# Side-chain preferences of a nanobody designed against an actinomycete isochorismatase

## The starting design and its pose

The starting design was a 119-residue nanobody (VHH) directed at an isochorismatase from Actinomycetes, represented by a sequence that may be a single domain of the protein.

Target sequence: MNSHEVIRTEVAQVLSLRPEEIGDDHNLADLGMTSMELMGLVNRWRKRGLRVSFDTLVEKPTLAAWVDHLEAVS

Starting nanobody sequence: QVQLVESGGGLVQAGGSLRLSCAASGSISSNSIMGWYRQAPGKQRELVAAISTEGDTLYADSVKGRFTISRDNAKNTVYLQMNSLKPGDTAVYYCNLFDLRRPGTESYWGQGTQVTVSS

Here is the predicted structure of the unmutated complex.
């Protein structure tokens, strides 16, 4: 099960930010997410069995869009 | 602006091999991901493989062990070595580049190259 707060926490950990520092519509690349960190999150979620669409995530790299996608494929 | 030029597609017998190349030109940051997607008629485009500037890779389960992605950062070129090809690999293959620069993310796509695997 993936929830908004679980995903926010995972993204925050990768970025070395507090979860409250990440707005739902903030571009995660603007917050400093690297290609290595993005690839790492995708690999982690796929290992949990989520059918993550990589191109969907990179085309709209916001927490809200990622939560919507991950919930739709869980 | 980034331009992507694909090459290496074609017709091949099942069990054969092809190597795709995609050269990127233009302003590309060190925070980019290059990769290959494919689309068969009547199907959704799917990721085949992606590679970061640091060499981290991601593969679709259907190609793992048969396809290898590699990247030459000095040439801004990505390669896809496709071995043990199956008729189910038949598709148009598209090179893609996502540039995770600030502000925002930029995405670029090639025109596609046809790969046809006959039985």

All structures and binding effects were computed, and none was measured. Residues are numbered sequentially along each chain, without an antibody numbering scheme, and belong to the nanobody unless assigned to the target.

The nanobody sat on a largely helical surface. In CDR1, Asn31 hydrogen-bonded to target Ser35 and the backbone of target Met33, while Ile33 lay against target Ser35, Met39 and Phe54. In CDR2, Ser52 and Glu54 also met target Ser35, and Leu58 covered target Met39, Val42 and Arg46. In CDR3, Phe98 rested on target Phe54 and Val58, Leu100 touched target Ser35 and Leu38, and the Gly104 backbone bonded to target Asp30. Framework residues Tyr37 and Arg45 engaged target Asp55, the latter through a salt bridge.

Each mutant was made from, and compared with, the best design up to that point, called the reference.

## The surface around target Phe54 and Ser35

The prediction was that Phe98Gly greatly weakened binding. The phenyl ring in CDR3 had covered target Phe54 and Val58, and without it the complex could not be modelled reliably. Glycine has no side chain to shield this hydrophobic patch, so the ring was probably an important anchor. The starting design remained the reference.

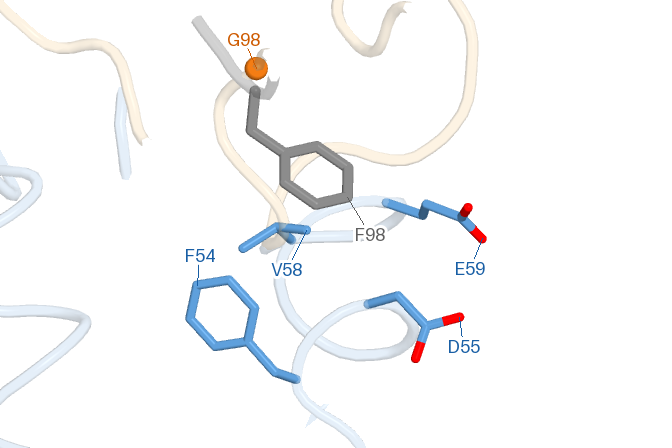
Phe98Gly superimposed on the earlier pose, with the old side chain in gray, the new residue in orange and target Phe54, Asp55, Val58 and Glu59 in blue. Here and below, any dashes link polar atoms that lie close in one sampled model; a bond that most other predictions lack is treated as absent in the text.

The Ser52Pro mutant's modelled grip on the target was much tighter than before. Serine at this CDR2 position had touched target Ser35, whereas proline also reached target Met39. Its nonpolar ring suits a methionine neighbour and may have stiffened the loop, apparently outweighing the loss of the hydrogen bond from Glu54 to target Ser35. This mutant became the reference.

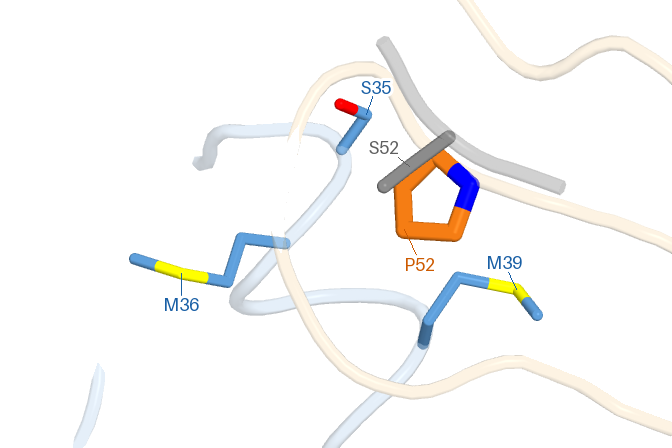
Ser52Pro beside target Ser35, Met36 and Met39.

When Ser32Thr/Asp56Thr/Phe98Tyr was assessed, it was predicted to bind more strongly than the reference. Thr32 in CDR1 kept the backbone hydrogen bond to target Ser35, and Thr56 in CDR2, like the aspartate, only grazed target Met39 and Asn43. Tyr98 retained the packing on target Phe54 and Val58 and added packing and a hydrogen bond with target Glu59. That was the most visible change, but the gain could not be assigned to any one substitution. All three were carried forward in the new reference.

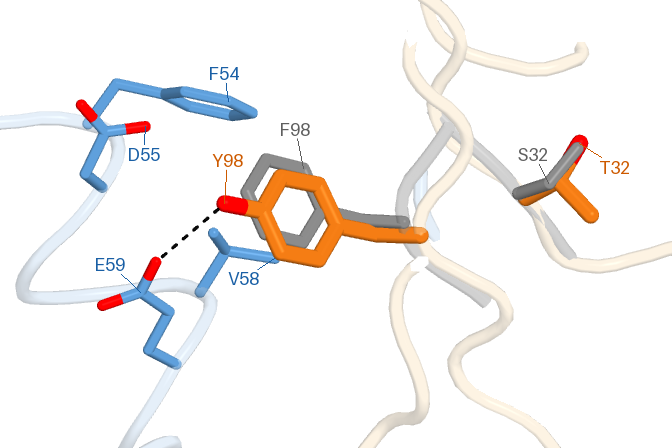
Phe98Tyr and Ser32Thr, shown with target Phe54, Asp55, Val58 and Glu59.

For Tyr59Thr, computed binding held about steady. The tyrosine, at the end of CDR2, had only brushed target Arg46, and threonine made no lasting contact. Neighbouring Leu58 also slipped off target Val42, suggesting that neither interaction contributed much. The reference kept its tyrosine.

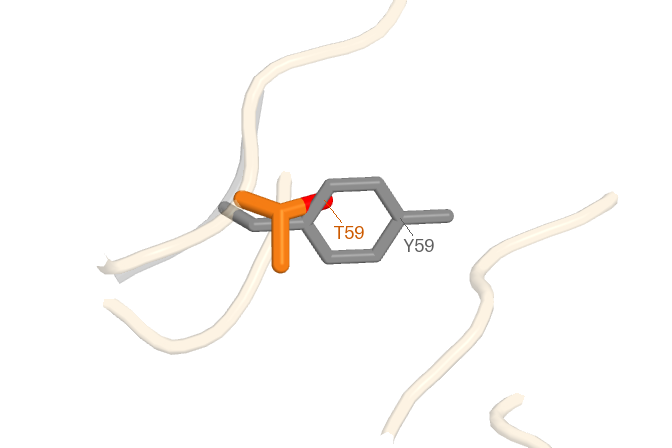
Tyr59Thr, with no target residue near enough to be drawn.

The expectation for Leu100Tyr was a large loss of binding. In the reference, this CDR3 leucine lay against target Ser35, while the tyrosine lay against target Ala29, Leu38 and Val58. Reaching more residues was therefore no advantage. The larger, rigid ring may have fitted poorly or placed its hydroxyl in nonpolar surroundings, although the contacts alone did not establish a cause. Leu100 was retained.

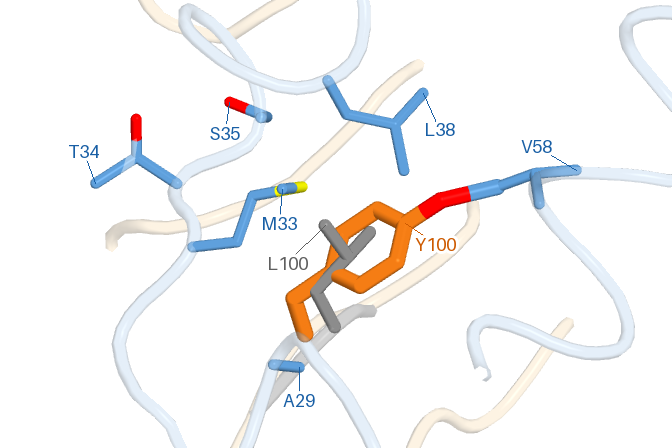
Leu100Tyr among target Ala29, Met33, Thr34, Ser35, Leu38 and Val58.

The predicted grip of the Ala50Glu mutant was far looser than that of the reference. The alanine methyl group, at the start of CDR2, had sat against target Phe54, and with glutamate no dependable pose emerged. A long, charged side chain would be hard to accommodate against this aromatic ring. The substitution was discarded.

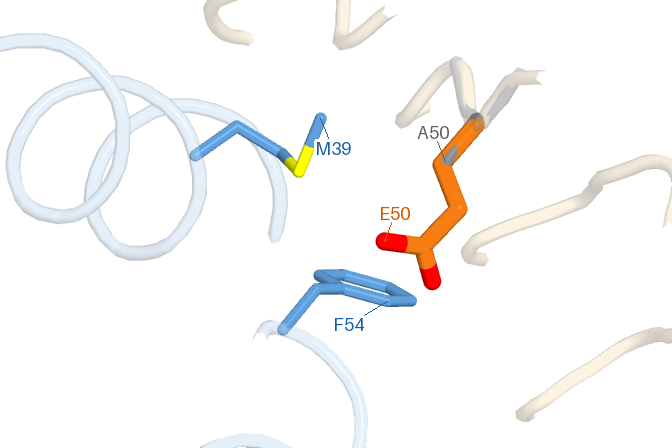
Ala50Glu superimposed on the earlier pose, near target Met39 and Phe54.

Ala50Gln, assessed in turn, was computed to bind far less strongly than the reference, and it too gave no reliable pose. Glutamine is about the size of glutamate but neutral, so charge alone could not account for both results. More likely, the space beside target Phe54 was too small or too hydrophobic for a long polar side chain. Ala50 stayed.

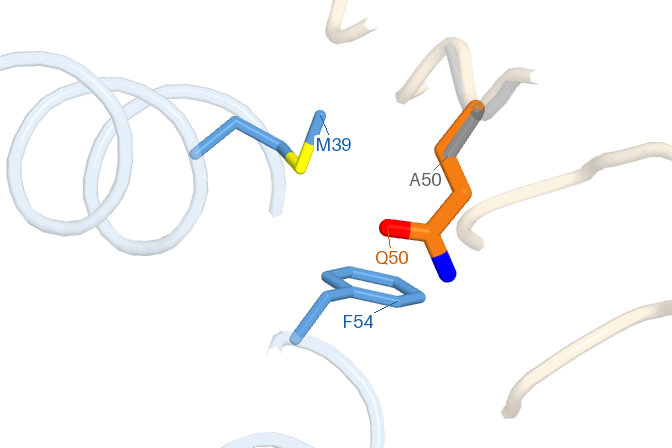
Ala50Gln superimposed on the earlier pose, near target Met39 and Phe54.

With Tyr98Trp, predicted binding was essentially maintained. The indole covered target Phe54, Val58 and Glu59, as tyrosine had, but made no hydrogen bond to that glutamate. The site evidently had room for a larger ring and did not appear to depend on the bond. The reference was unchanged.

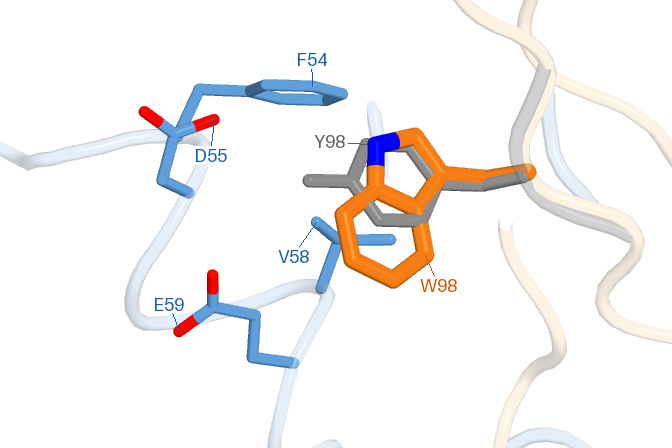
Tyr98Trp against target Phe54, Asp55, Val58 and Glu59.

## CDR2 and its neighbouring contacts

The calculations suggested that Asn31Asp/Leu58Tyr/Tyr59Ser weakened binding. Asp31 still bonded to target Ser35 but lost the bond to the target Met33 backbone, as might be expected when an amide donor gives way to a carboxylate. Leu58 had spanned target Met39, Val42, Arg46 and Phe54, whereas Tyr58 engaged only target Arg46, through packing and a hydrogen bond. Ser59 had no stable partner.

Elsewhere, Ile33 reached target Leu38 and Arg101 bonded to the target Met33 backbone, while Tyr98 lost contact with target Glu59. Reduced hydrophobic coverage at position 58 was a plausible cause, but the substitutions were not separated, and none was kept.

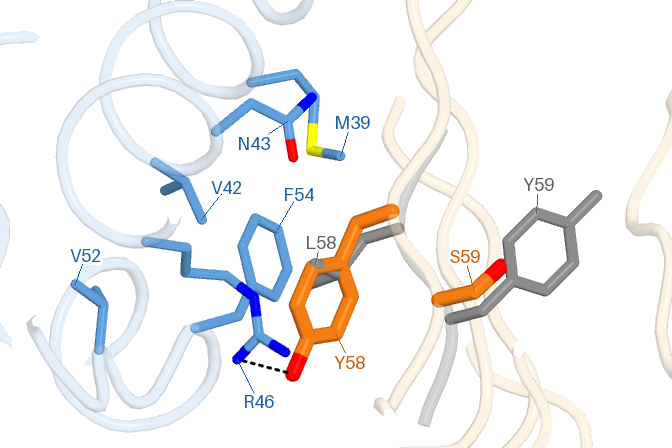
Leu58Tyr and Tyr59Ser, shown with target Met39, Val42, Asn43, Arg46, Val52 and Phe54.

The Pro52Asp mutant's computed hold on the target was much looser than before. Aspartate still touched target Ser35 and Met39 and added a hydrogen bond to the serine. Thr56 gained packing on target Met36 and Met39, and Tyr98 on target Asp55, but Asn31 lost its packing on target Thr34 and its bonds to the backbone of target Met33 and Ser35. A charge beside methionine, together with the disturbed CDR1 contacts, probably cost more than the additions returned. Proline, which had also outperformed serine, was retained.

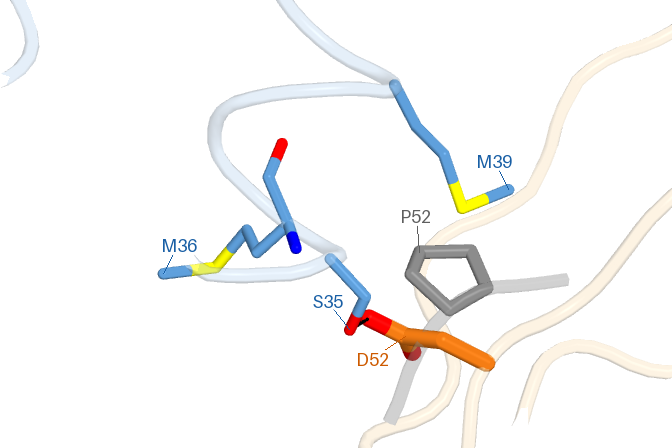
Pro52Asp beside target Ser35, Met36 and Met39.

Assessment of Leu58Thr predicted far weaker binding than for the reference. Threonine kept the contact with target Met39 and formed hydrogen bonds to target Asn43 and Arg46, but gave up leucine's packing on target Val42, Arg46 and Phe54. Exposed hydrogen bonds compete with water and were probably a poor exchange for buried nonpolar surface. This reading also fitted the mutant containing Tyr58, and leucine stayed.

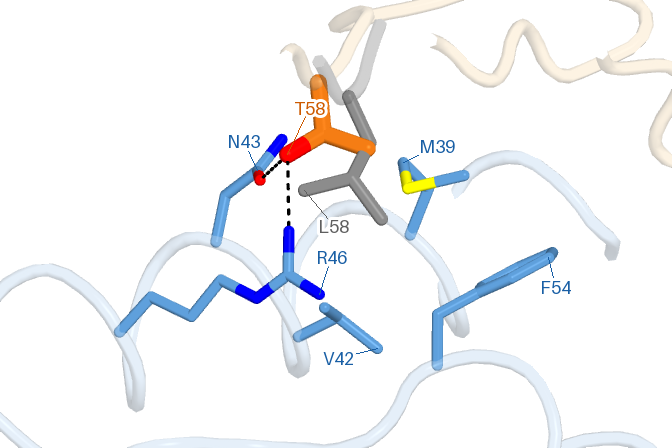
Leu58Thr among target Met39, Val42, Asn43, Arg46 and Phe54.

For Glu54Asp, modelled binding worsened. Both acidic side chains lay at the edge of the CDR2 footprint and made only glancing contact with target Met36, so the contacts did not explain the loss. Glu54 was kept.

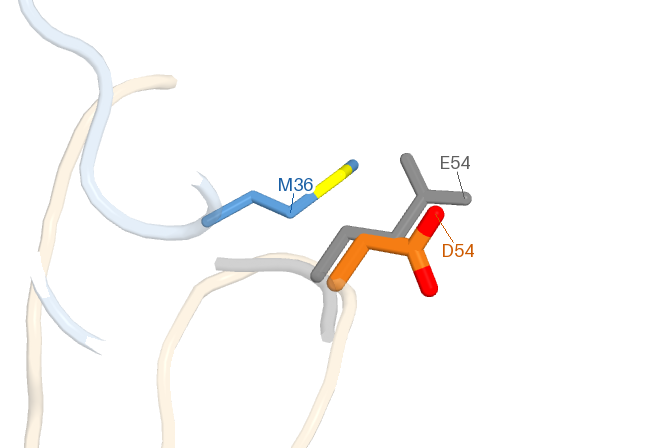
Glu54Asp near target Met36.

Tyr98His was expected to leave binding about where it was. The smaller CDR3 ring still lay on target Phe54 and Val58, although both the packing and the hydrogen bond with target Glu59 disappeared. Taken with the tryptophan and glycine mutants, this suggested that a ring over the hydrophobic pair mattered more than contact with the glutamate. Tyr98 remained in the reference.

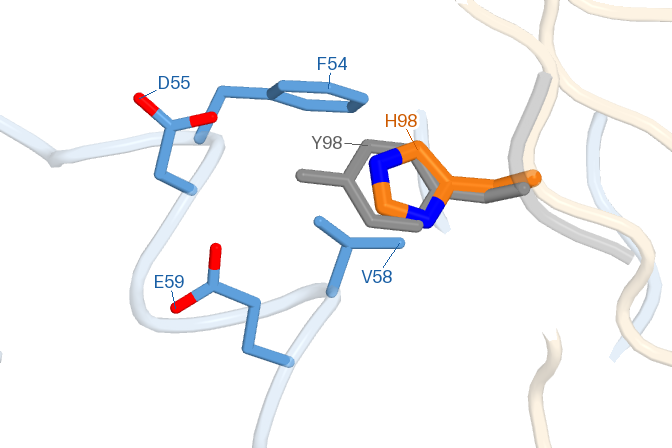
Tyr98His against target Phe54, Asp55, Val58 and Glu59.

The Gly55Ser mutant's predicted grip was far looser than before. Glycine and serine alike scarcely met target Met36, leaving no explanation in the contacts. Glycine can adopt backbone angles that are unfavourable for other residues, and the CDR2 turn may have required them. The substitution was not adopted.

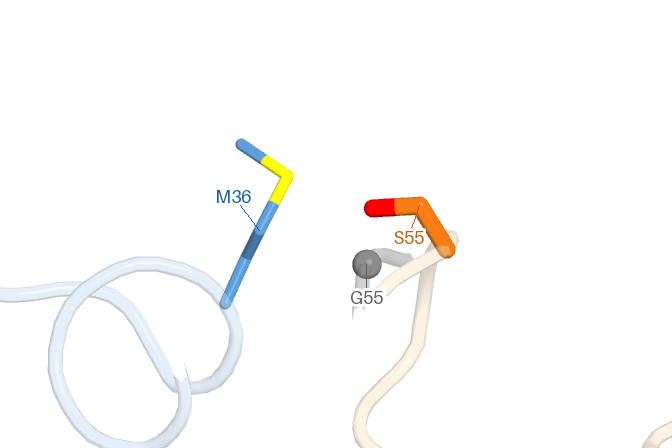
Gly55Ser near target Met36.

On assessment, Ala50Gln/Tyr59His/Leu100Trp was computed to bind much less strongly than the reference. Gln50 touched target Phe54, as alanine had, and His59 lost the marginal contact with target Arg46. Trp100 left target Ser35 for target Ala29, Leu38, Pro61 and Trp66. Hydrogen bonds from Asn31 to the target Met33 backbone and from the Thr57 backbone to target Asn43 were lost, as was Leu58 packing on target Val42. Because Ala50Gln alone had caused a large predicted loss, the effects of the other substitutions could not be judged. The set was discarded.

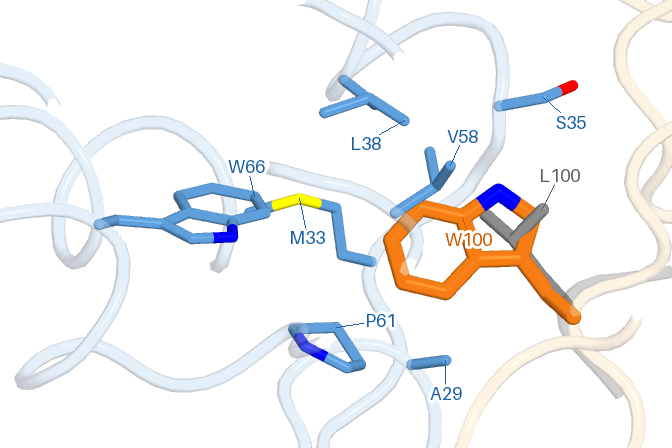
Leu100Trp among target Ala29, Met33, Ser35, Leu38, Val58, Pro61 and Trp66.

## The rim of the interface

In the case of Tyr59Asp, predicted binding hardly moved. Aspartate might in principle pair with target Arg46, but it only skimmed that residue, as tyrosine had, and formed no salt bridge. The reference stood.

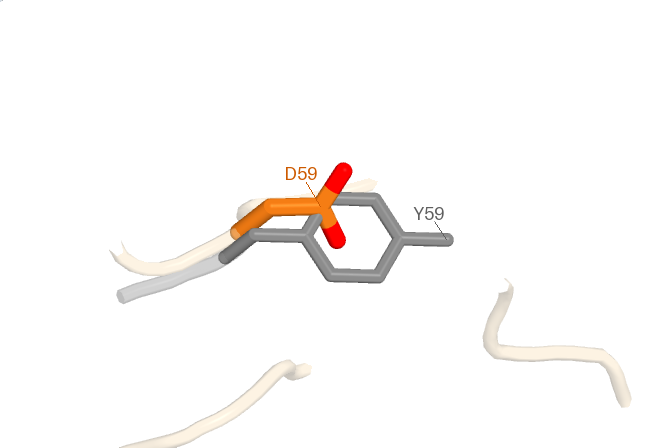
Tyr59Asp, with no target residue within drawing range.

The prediction for Tyr59Glu was likewise little or no change in binding. The longer acid still made only fleeting contact with target Arg46, and Leu58 again lost its packing on target Val42 at no evident cost. Position 59 seemed too peripheral for its charge to matter, and tyrosine was kept.

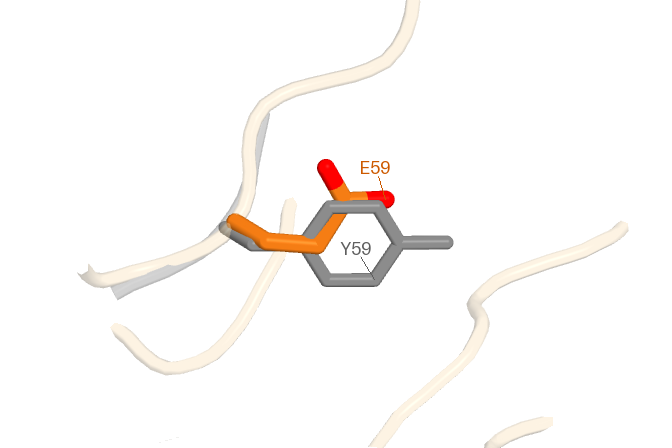
Tyr59Glu, with no target residue close enough to appear.

The Pro103Gly mutant's modelled grip was tighter than before. This CDR3 proline had made no persistent contact, whereas the glycine backbone hydrogen-bonded to target Asp30. Glycine supplies the backbone NH that proline lacks, and its flexibility may have let the loop settle against the target. Tyr98 also gained a hydrogen bond to target Asp55, and Thr105 one to the backbone of target Val58, while Leu58 left target Val42. This mutant became the reference.

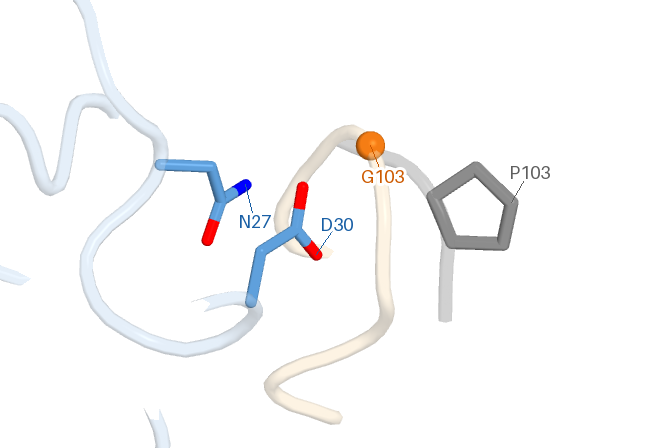
Pro103Gly near target Asn27 and Asp30.

When Thr105Asn was assessed, it was predicted to bind less strongly than the reference. The CDR3 threonine had both packed on target Val58 and bonded to its backbone, but asparagine merely grazed target Pro61. The bond from Tyr98 to target Asp55 was lost as well, and Leu58 exchanged target Met39 for target Val42. Threonine's adjacent hydroxyl and methyl groups probably suited a site offering both a backbone partner and a nonpolar side chain. Thr105 was retained.

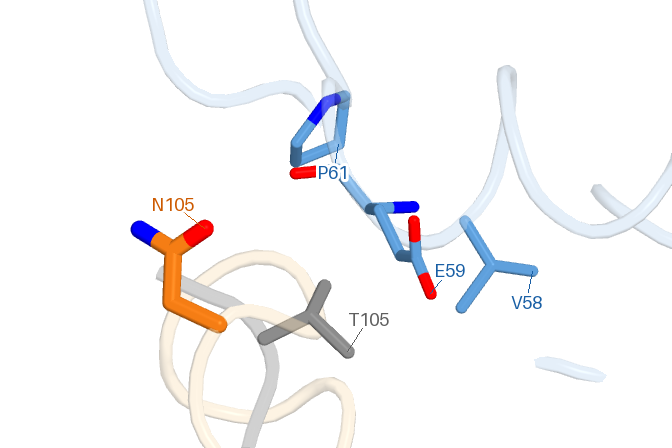
Thr105Asn near target Val58, Glu59 and Pro61.

## The resulting interface

The best design overall carried Ser32Thr/Ser52Pro/Asp56Thr/Phe98Tyr/Pro103Gly. It was predicted to bind far more strongly than the starting design, and its interface was modelled with confidence.

Final nanobody sequence: QVQLVESGGGLVQAGGSLRLSCAASGSISSNTIMGWYRQAPGKQRELVAAIPTEGTTLYADSVKGRFTISRDNAKNTVYLQMNSLKPGDTAVYYCNLYDLRRGGTESYWGQGTQVTVSS

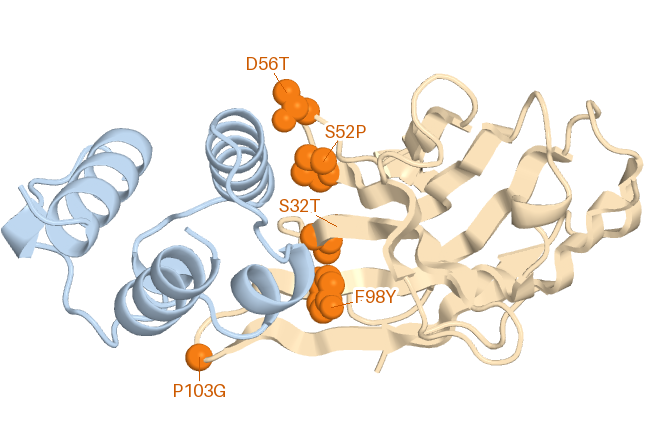
The whole final complex, with the target in pale blue, the nanobody in pale orange and the side chains that differ from the start as orange spheres.

The predictions favoured close, largely nonpolar coverage of target Met39, Phe54 and Val58. This called for an aromatic ring at position 98, where tryptophan and histidine served about as well as tyrosine, a small alanine at 50, proline at 52 and leucine at 58. Ile33 and Leu47 completed the packing but were not varied.

Hydrogen bonds surrounded this core. Asn31 and the backbones of Thr32 and Thr53 held the segment from target Met33 to Ser35, Thr56 and the Thr57 backbone engaged target Asn43, and Tyr37 and Tyr98 met target Asp55. In CDR3, the predictions preferred glycine at 103, bonded to target Asp30, and threonine at 105, against target Val58. Position 59 tolerated threonine and either acid, with no expected gain.

The predictions disfavoured removing the ring at 98, placing long polar side chains at 50, introducing aspartate at 52 or 54, and enlarging Leu100 to tyrosine. They also argued for preserving Gly55, despite its minimal contact, and against trading the hydrophobic packing of Leu58 for hydrogen bonds.